The target is a VOC domain-containing protein from Bacillales, and the sequence used here may be just one domain of it.

Target sequence: MKDKLLRVGTIYIPVTNIELSSEWYVNKLGSELSYKDEDKAILNFANQSFFLVKSQINQSLNFYDFCGEERFSLTFEVNGLNALESIHNDFIKKEIKVGEIENRGHTGKNFVFYDLDGNKFDIWSELSPIFKEKYLISQ

The binder is a nanobody (VHH) that starts as: QLQLVESGGGLVQAGGSLRLSCTASGSTHQMGWFRQGPGKEREFVAVINAKGDITYYVDSVKGRFTISRDNAKNTLYLQMNSLKSEDTAVYYCAAADASTLKAEFYWGKGTRVTVSS

The two are predicted to dock like this:
């Protein structure tokens, strides 16, 4: 086994206000804040390190596909349909902007949510094979 | 330079309502309300994105205050219901200037809200 890329280490999220966004991610998503200054914040949630980076207005992780539809860049996983529905209800109670739970033509269901700057994220009811193995071991 | 003018402050009895307005001299991106109570630091109250469809509130006002905006009039609103004495403060409008790429807030001079028992 030679040197290879092992994992995604950090994901950067453009935000316009570090104080408000870091507070939002901690309070709404249960993120752990490990560092913050005027220009950036480091958050840990969903088994991943995220950097909130102070950005110009109108920046996001979103892109537009060939048909002009706005797309997310990231999918978070949860363990099963019951968990997906529970989290969807919790997000509604927390007044997080969410989409409807959808069938996307593959196993499980999905919904999208948005942060304060309109960064669009996806949540899927299934665990990928590699993570499912790790999740079962850590229980 | 973006200018922000607040209005709608005043004296109100506990349990009452007020509606604050803030008119901007030009196009705005995100906008928000902050307040500074007697002897306290300025604190966040509510923020709304440029489109007006994403909002966020400090826990102490959630369910009582509603932030909204009318982009055609360059105007931000704060509907304040079920007012408490702890809501007594100078309320500041904040907005990012949509004519630049910078997200920094410009600030109004504030409008005073006094809630009496």
């Amino acid at each position: 086994m030679k040197d290879k890329l092992l994992r995604v280490g950090t994901i950067y999220i453009p935000v316009t206000n570090i104080e408000l966004s870091s507070e939002w991610y901690v309070n709404k998503l249960g993120s752990e804040l490990s560092y913050k200054d005027e220009d950036k914040a480091i958050l840990n949630f969903a088994n991943q390190s995220f950097f909130l980076v102070k950005s110009q207005i109108n920046q996001s992780l979103n892109f537009y596909d060939f048909c002009g539809e706005e797309r997310f860049s990231l999918t978070f996983e949860v363990n099963g349909l019951n968990a997906l529905e529970s989290i969807h209800n919790d997000f509604i109670k927390k007044e997080i902007k969410v989409g409807e739970i959808e069938n996307r033509g593959h196993t499980g269901k999905n919904f999208v949510f948005y942060d304060l700057d309109g960064n669009k994220f996806d949540i899927w009811s299934e665990l990928s094979p590699i993570f499912k193995e790790k999740y079962l071991i850590s229980q | 330079q973006l200018q922000l003018v607040e209005s709608g402050g005043g004296l109100v009895q506990a349990g009452g309502s007020l509606r604050l307005s803030c008119t901007a001299s030009g196009s705005t991106h995100q906008m928000g309300w902050f307040r500074q109570g007697p002897g306290k630091e300025r604190e966040f109250v509510a923020v709304i994105n440029a489109k007006g469809d994403i909002t966020y509130y400090v826990d102490s006002v959630k369910g009582r205050f509603t932030i909204s905006r009318d982009n055609a009039k360059n105007t931000l609103y704060l509907q304040m219901n079920s007012l408490k004495s702890e809501d007594t403060a100078v309320y500041y409008c904040a907005a990012a200037d949509a004519s630049t790429l910078k997200a920094e807030f410009y600030w109004g001079k504030g409008t005073r809200v006094t809630v009496s028992s």

Numbering runs sequentially along each chain, without an antibody scheme. The site on the target combines helix residues, including L20, E23, W24, N27 and K28, with loops carrying T16, N17, Q56 to N58, K97, L116 and D117. It thus offers hydrophobic side chains among polar and charged ones.

Every structure described here, like every gain or loss, is a computational estimate rather than a measurement. Each step alters the best design so far, and substitution positions always refer to the binder.

Problem: Step 1 changes V to F at position 47, where the valine rests against target L20. How does an aromatic ring fare?

Solution: Predicted affinity increases, and F47 is carried forward. The phenylalanine lies against target L116 instead of L20. Its longer reach probably lets it cover a hydrophobic surface that valine misses.

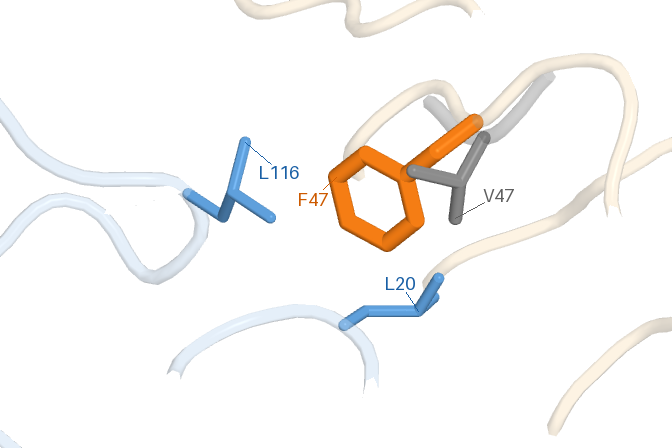
V to F at position 47 near target L20 and L116, with the old side chain gray, the new one orange and target residues blue. Throughout, dashed lines are the polar contacts of just the one model drawn; a bond that most other predictions lack is treated as absent in the text.

Problem: Step 2 changes Y to E at position 56. The tyrosine contacts target E23, W24, K28 and L116 and hydrogen-bonds to N27. What does a negative charge do here?

Solution: The variant ranks worse, so Y56 stays. Glutamate forms a salt bridge with target K28 and still meets L116, but gives up the other contacts. Binder K51 also ends up near the like-charged target K97. One ion pair apparently cannot replace the ring's broad packing and hydrogen bond.

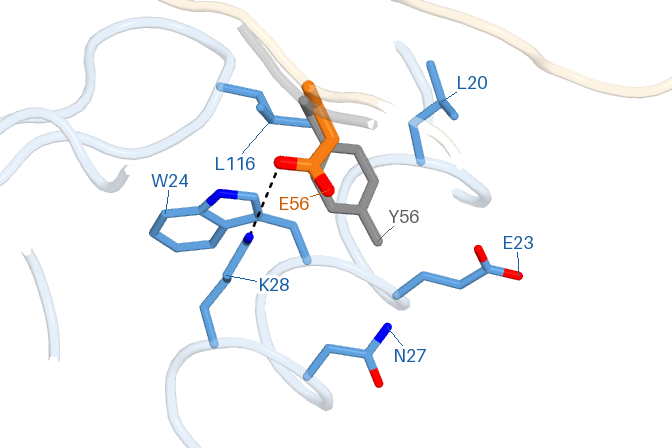
Y to E at position 56, with target L20, E23, W24, N27, K28 and L116.

Problem: Step 3 combines H to L at position 29, D to I at position 53 and D to W at position 97. Binder H29 sits against target I57 and hydrogen-bonds to N58, binder D53 forms a salt bridge with target K97, and binder D97 grazes target I57. What follows from making all three hydrophobic?

Solution: The design ranks far worse and is dropped. It cannot be placed reliably on the target, so its contacts are unknown. Removing two polar pairings may contribute, but no substitution can be singled out.

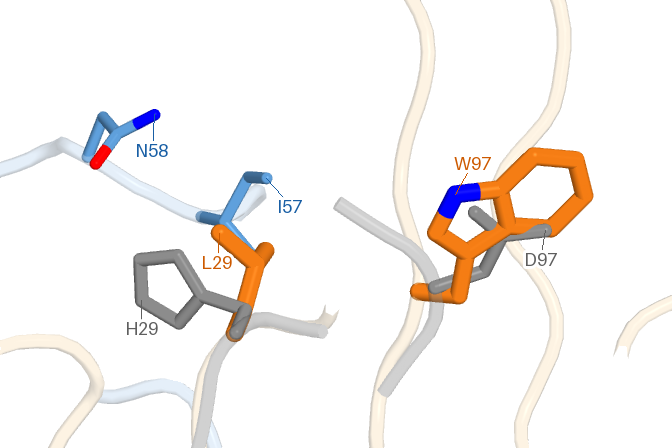
H to L at position 29 and D to W at position 97, overlaid on the earlier pose beside target I57 and N58.

Problem: Step 4 changes H to Y at position 29, F to W at position 47 and Y to H at position 56. On the target, the first site meets I57 and N58, the second L116, and the third E23, W24, N27, K28 and L116. How does this exchange of rings turn out?

Solution: Predicted affinity falls sharply, and nothing is kept. Binder Y29 contacts target I57 and N58 and hydrogen-bonds to the N58 backbone, while binder W47 spans target L20 and L116. Binder H56 touches target L20, W24 and L116 but misses E23, N27 and K28. That loss is a plausible cause given step 2, though it is not isolated here.

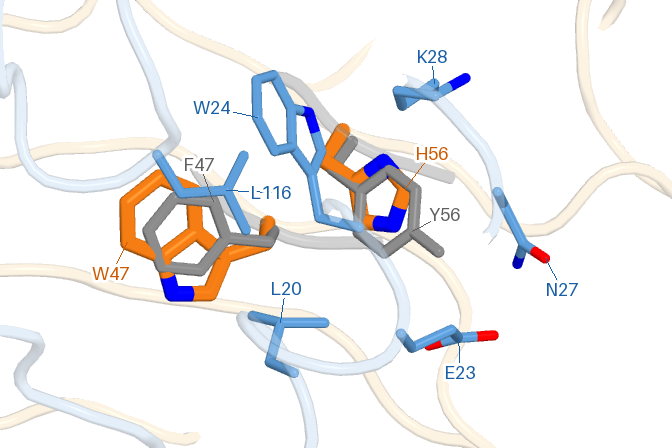
Y to H at position 56 and F to W at position 47, with target L20, E23, W24, N27, K28 and L116.

Problem: Step 5 changes I to Y at position 54, L to H at position 101 and A to W at position 103. The isoleucine lies against target K97 and L116, and the alanine against T16. The leucine contacts target Q56 and shares a backbone hydrogen bond with I57. What is the effect of three added rings?

Solution: This is a much poorer predicted binder, and it is set aside. No dependable binding arrangement emerges. Crowding by the larger side chains is one possible reason.

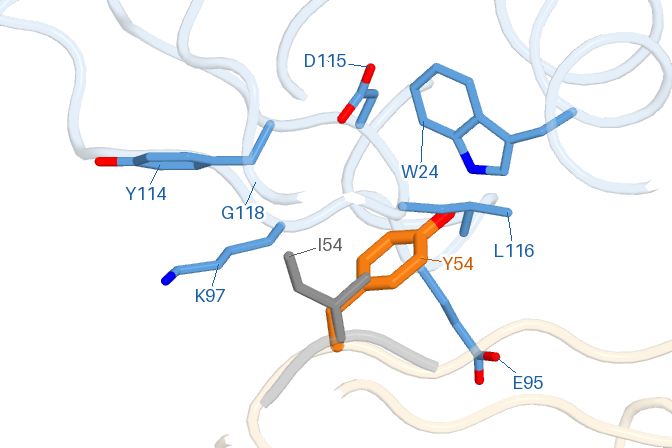
I to Y at position 54, overlaid on the earlier pose among target residues including W24, K97 and L116.

Problem: Step 6 changes H to Y at position 29, N to G at position 49 and K to S at position 102. The histidine engages target I57 and N58, while the asparagine only brushes L116 and the lysine I57. Where does this combination rank?

Solution: It ranks better, and all three substitutions join the best design so far. Binder Y29 lies against target I57 and N58 and hydrogen-bonds to the N58 backbone. Binder G49 has no stable contact, and S102 still skims target I57. Binder Q30 also gains a hydrogen bond to target D117. The fuller packing and extra bond may explain the gain, but the credit belongs to the group.

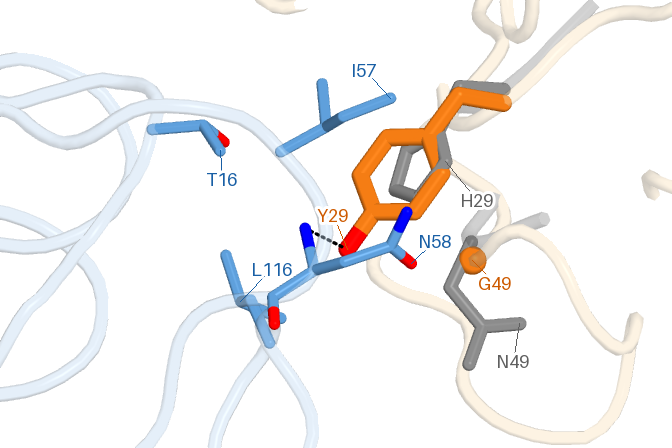
H to Y at position 29 and N to G at position 49, with target T16, I57, N58 and L116.

Problem: Step 7 changes E to W at position 104, where the glutamate forms a salt bridge with target K54. What comes of trading charge for a large ring?

Solution: The variant ranks far worse, so E104 remains. The modelling finds no trustworthy placement for the binder. The lost ion pair, the added bulk or both could be responsible.

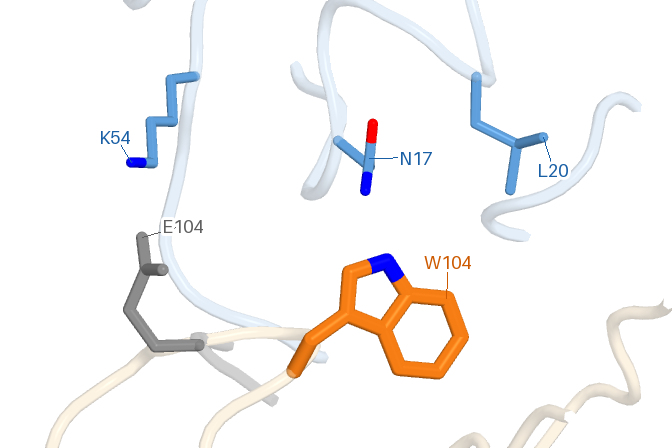
E to W at position 104, with target N17, L20 and K54.

Problem: Step 8 changes Y to F at position 29, F to Y at position 47 and L to P at position 101. On the target, the tyrosine holds I57 and N58, the phenylalanine L116, and the leucine Q56 and the I57 backbone. Which way does the prediction move?

Solution: Predicted affinity decreases greatly, and the set is discarded. Binder F29 keeps its packing but has no hydroxyl to bond with target N58. Binder Y47 adds a hydrogen bond to the target L116 backbone, and binder P101 retains leucine's contacts. With one bond lost and another gained, the contacts do not explain so large a drop.

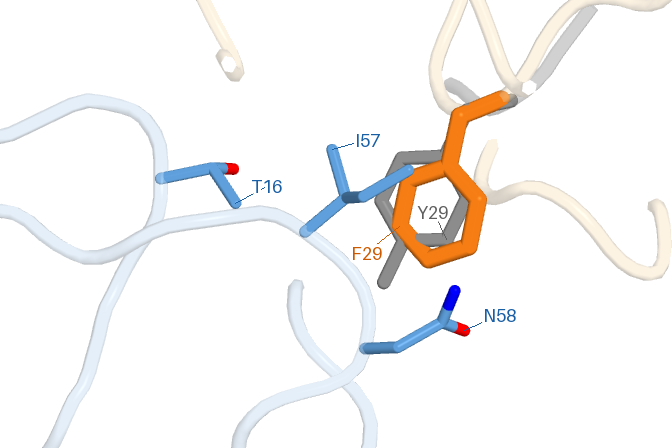
Y to F at position 29, with target T16, I57 and N58.

Problem: Step 9 changes A to P at position 50, A to I at position 96 and L to S at position 101. Neither alanine has a lasting target contact, while the leucine meets target Q56 and the I57 backbone. How does the design respond?

Solution: Predicted affinity rises, and all three substitutions are kept. Binder P50 makes no stable contact, I96 lightly touches target T16 and I57, and binder S101 preserves both of leucine's interactions. Binder Y56 also regains packing against target E23. Leucine's bulk seems unnecessary, but the contacts reveal no clear source for the gain.

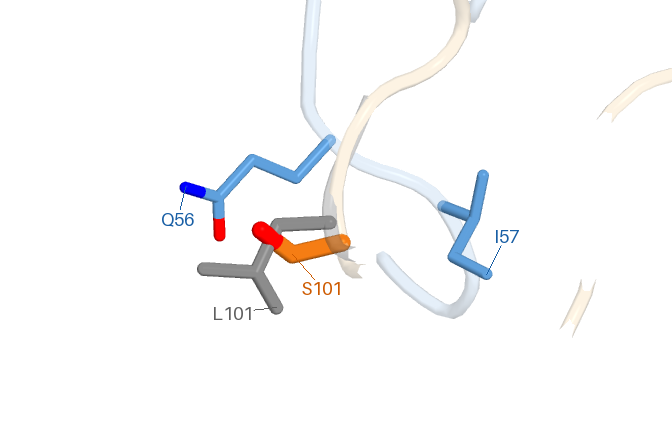
L to S at position 101, with target Q56 and I57.

Problem: Step 10 changes F to V at position 47, S to G at position 101 and S to D at position 102. The phenylalanine covers target L116, the first serine engages Q56 and I57, and the second grazes I57. What is the result?

Solution: The design ranks far worse and is not retained. Binder V47 only brushes target L20. Binder G101 keeps the backbone bond but loses target Q56, and binder D102 makes just glancing contacts. Elsewhere, binder Q30 stops packing against target T16, and binder Y56 loses its bond to target N27. Thinner contact across the interface is the likely cost.

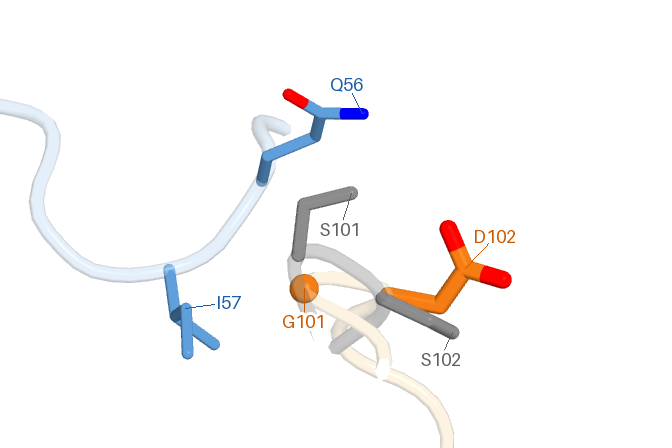
S to G at position 101 and S to D at position 102, with target Q56 and I57.

Problem: Step 11 changes F to V at position 47, I to L at position 96 and S to L at position 101. On the target, the phenylalanine meets L116, the isoleucine skims T16 and I57, and the serine engages Q56 and I57. How do these aliphatic replacements compare?

Solution: They give a much poorer predicted binder and are dropped. Binder L96 settles against target T16 and I57, and binder L101 keeps serine's contacts, but V47 has no consistent partner. Binder Y29 loses its bond to target N58, while binder Q30 trades packing with target T16 for a bond to the L116 backbone. Losing F47 probably contributes, as step 1 suggests.

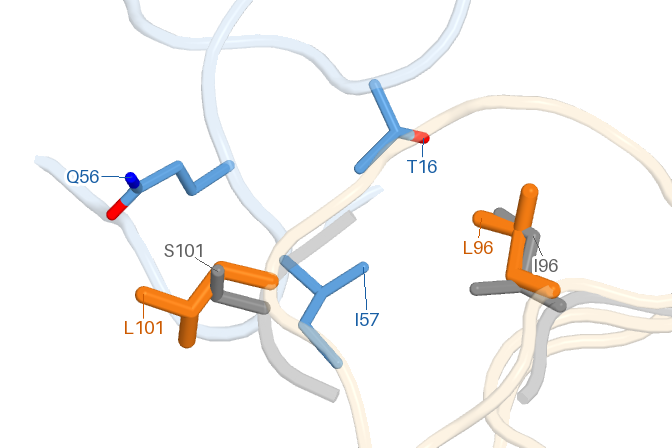
S to L at position 101 and I to L at position 96, with target T16, Q56 and I57.

Problem: Step 12 changes I to M at position 96, D to F at position 97 and A to H at position 103. The isoleucine lightly touches target T16 and I57, the aspartate grazes I57, and the alanine rests on T16. What happens when this loop is altered?

Solution: The variant ranks far worse, leaving the best design so far unchanged. Its position on the target is too uncertain to assign contacts. As in step 5, a ring replaces binder A103, which hints at limited room without proving it.

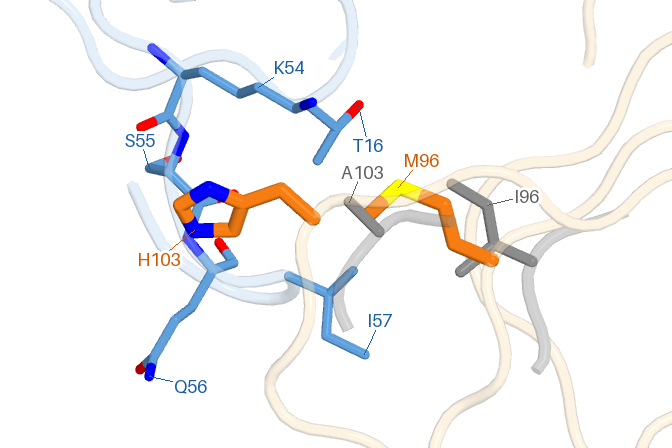
A to H at position 103 and I to M at position 96, with target T16 and K54 to I57.

Problem: Step 13 changes F to I at position 47, I to K at position 54 and A to Q at position 103. The phenylalanine contacts target L116, the isoleucine K97 and L116, and the alanine T16. How does this more polar set fare?

Solution: It ranks far worse and is discarded, with no convincing model of the complex. Lysine beside target K97 could be repelled, although the lost ring and the enlarged position 103 are also candidates.

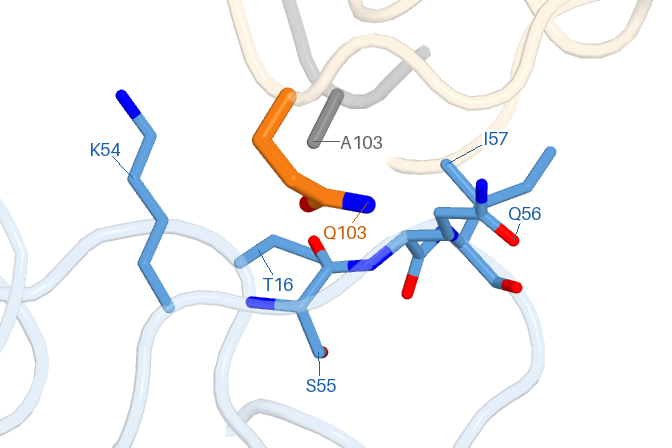
A to Q at position 103, overlaid on the earlier pose near target T16 and K54 to I57.

Problem: Step 14 changes Q to L at position 30, S to D at position 101 and F to S at position 105. The glutamine lies against target T16 and hydrogen-bonds to it and D117. The serine engages target Q56 and I57, and the phenylalanine brushes N17. What do these substitutions do?

Solution: Predicted affinity falls steeply, and none is kept. Binder L30 loses both hydrogen bonds and merely skims target T16, L116 and D117. Binder D101 keeps serine's contacts, while S105 has no stable partner. Binder Y29 picks up target T16, but binder Y56 loses target E23. The missing glutamine bonds are a reasonable suspect.

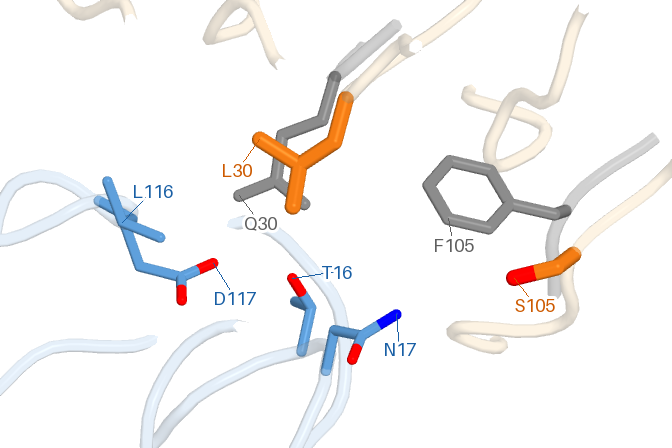
Q to L at position 30 and F to S at position 105, with target T16, N17, L116 and D117.

Problem: Step 15 changes Q to K at position 30, replacing the glutamine that hydrogen-bonds to target T16 and D117. How does a positive charge fare here?

Solution: Predicted affinity decreases sharply, so Q30 stays. Lysine keeps the packing and hydrogen bond with target T16, and it lies against D117, forming a salt bridge in place of the hydrogen bond. Binder Y56, however, loses its bond to target N27. The neutral amide may fit a geometry that the longer, charged side chain disturbs.

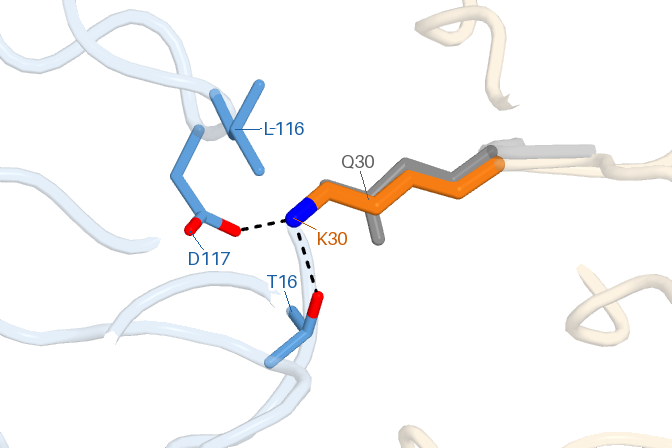
Q to K at position 30, with target T16, L116 and D117.

The overall best is the design from step 9, a far better predicted binder than the start, with a confidently modelled interface. It carries F47 from step 1, Y29, G49 and S102 from step 6, and P50, I96 and S101 from step 9.

Final sequence: QLQLVESGGGLVQAGGSLRLSCTASGSTYQMGWFRQGPGKEREFVAFIGPKGDITYYVDSVKGRFTISRDNAKNTLYLQMNSLKSEDTAVYYCAAIDASTSSAEFYWGKGTRVTVSS

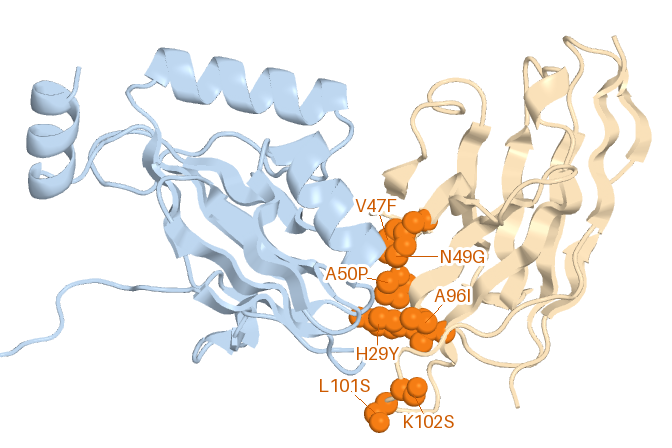
The final complex, with the target pale blue, the binder pale orange and side chains that differ from the start as orange spheres.

Against this target, the predictions favor aromatic packing supported by well-placed polar groups. Single substitutions give the clearest evidence. They support phenylalanine at position 47 against target L116, tyrosine at 56 across the target's E23 to K28 helix face, glutamine at 30 bridging target T16 and D117, and glutamate at 104, modelled pairing with target K54.

Grouped substitutions give more tentative support to tyrosine at position 29 against target I57 and N58, aspartate at 53 paired with target K97, and isoleucine at 54 on target K97 and L116. They also suggest a small side chain at 103 beside target T16. Serine serves at position 101, whose backbone bond to target I57 persists with several side chains. Binder F44 covers target L20 but is untested.

The predictions disfavor trading binder Y56 or Q30 for a charged residue, even when a salt bridge results. They also argue against shrinking position 47 to valine and against placing bulky rings at 104 or, less certainly, 103.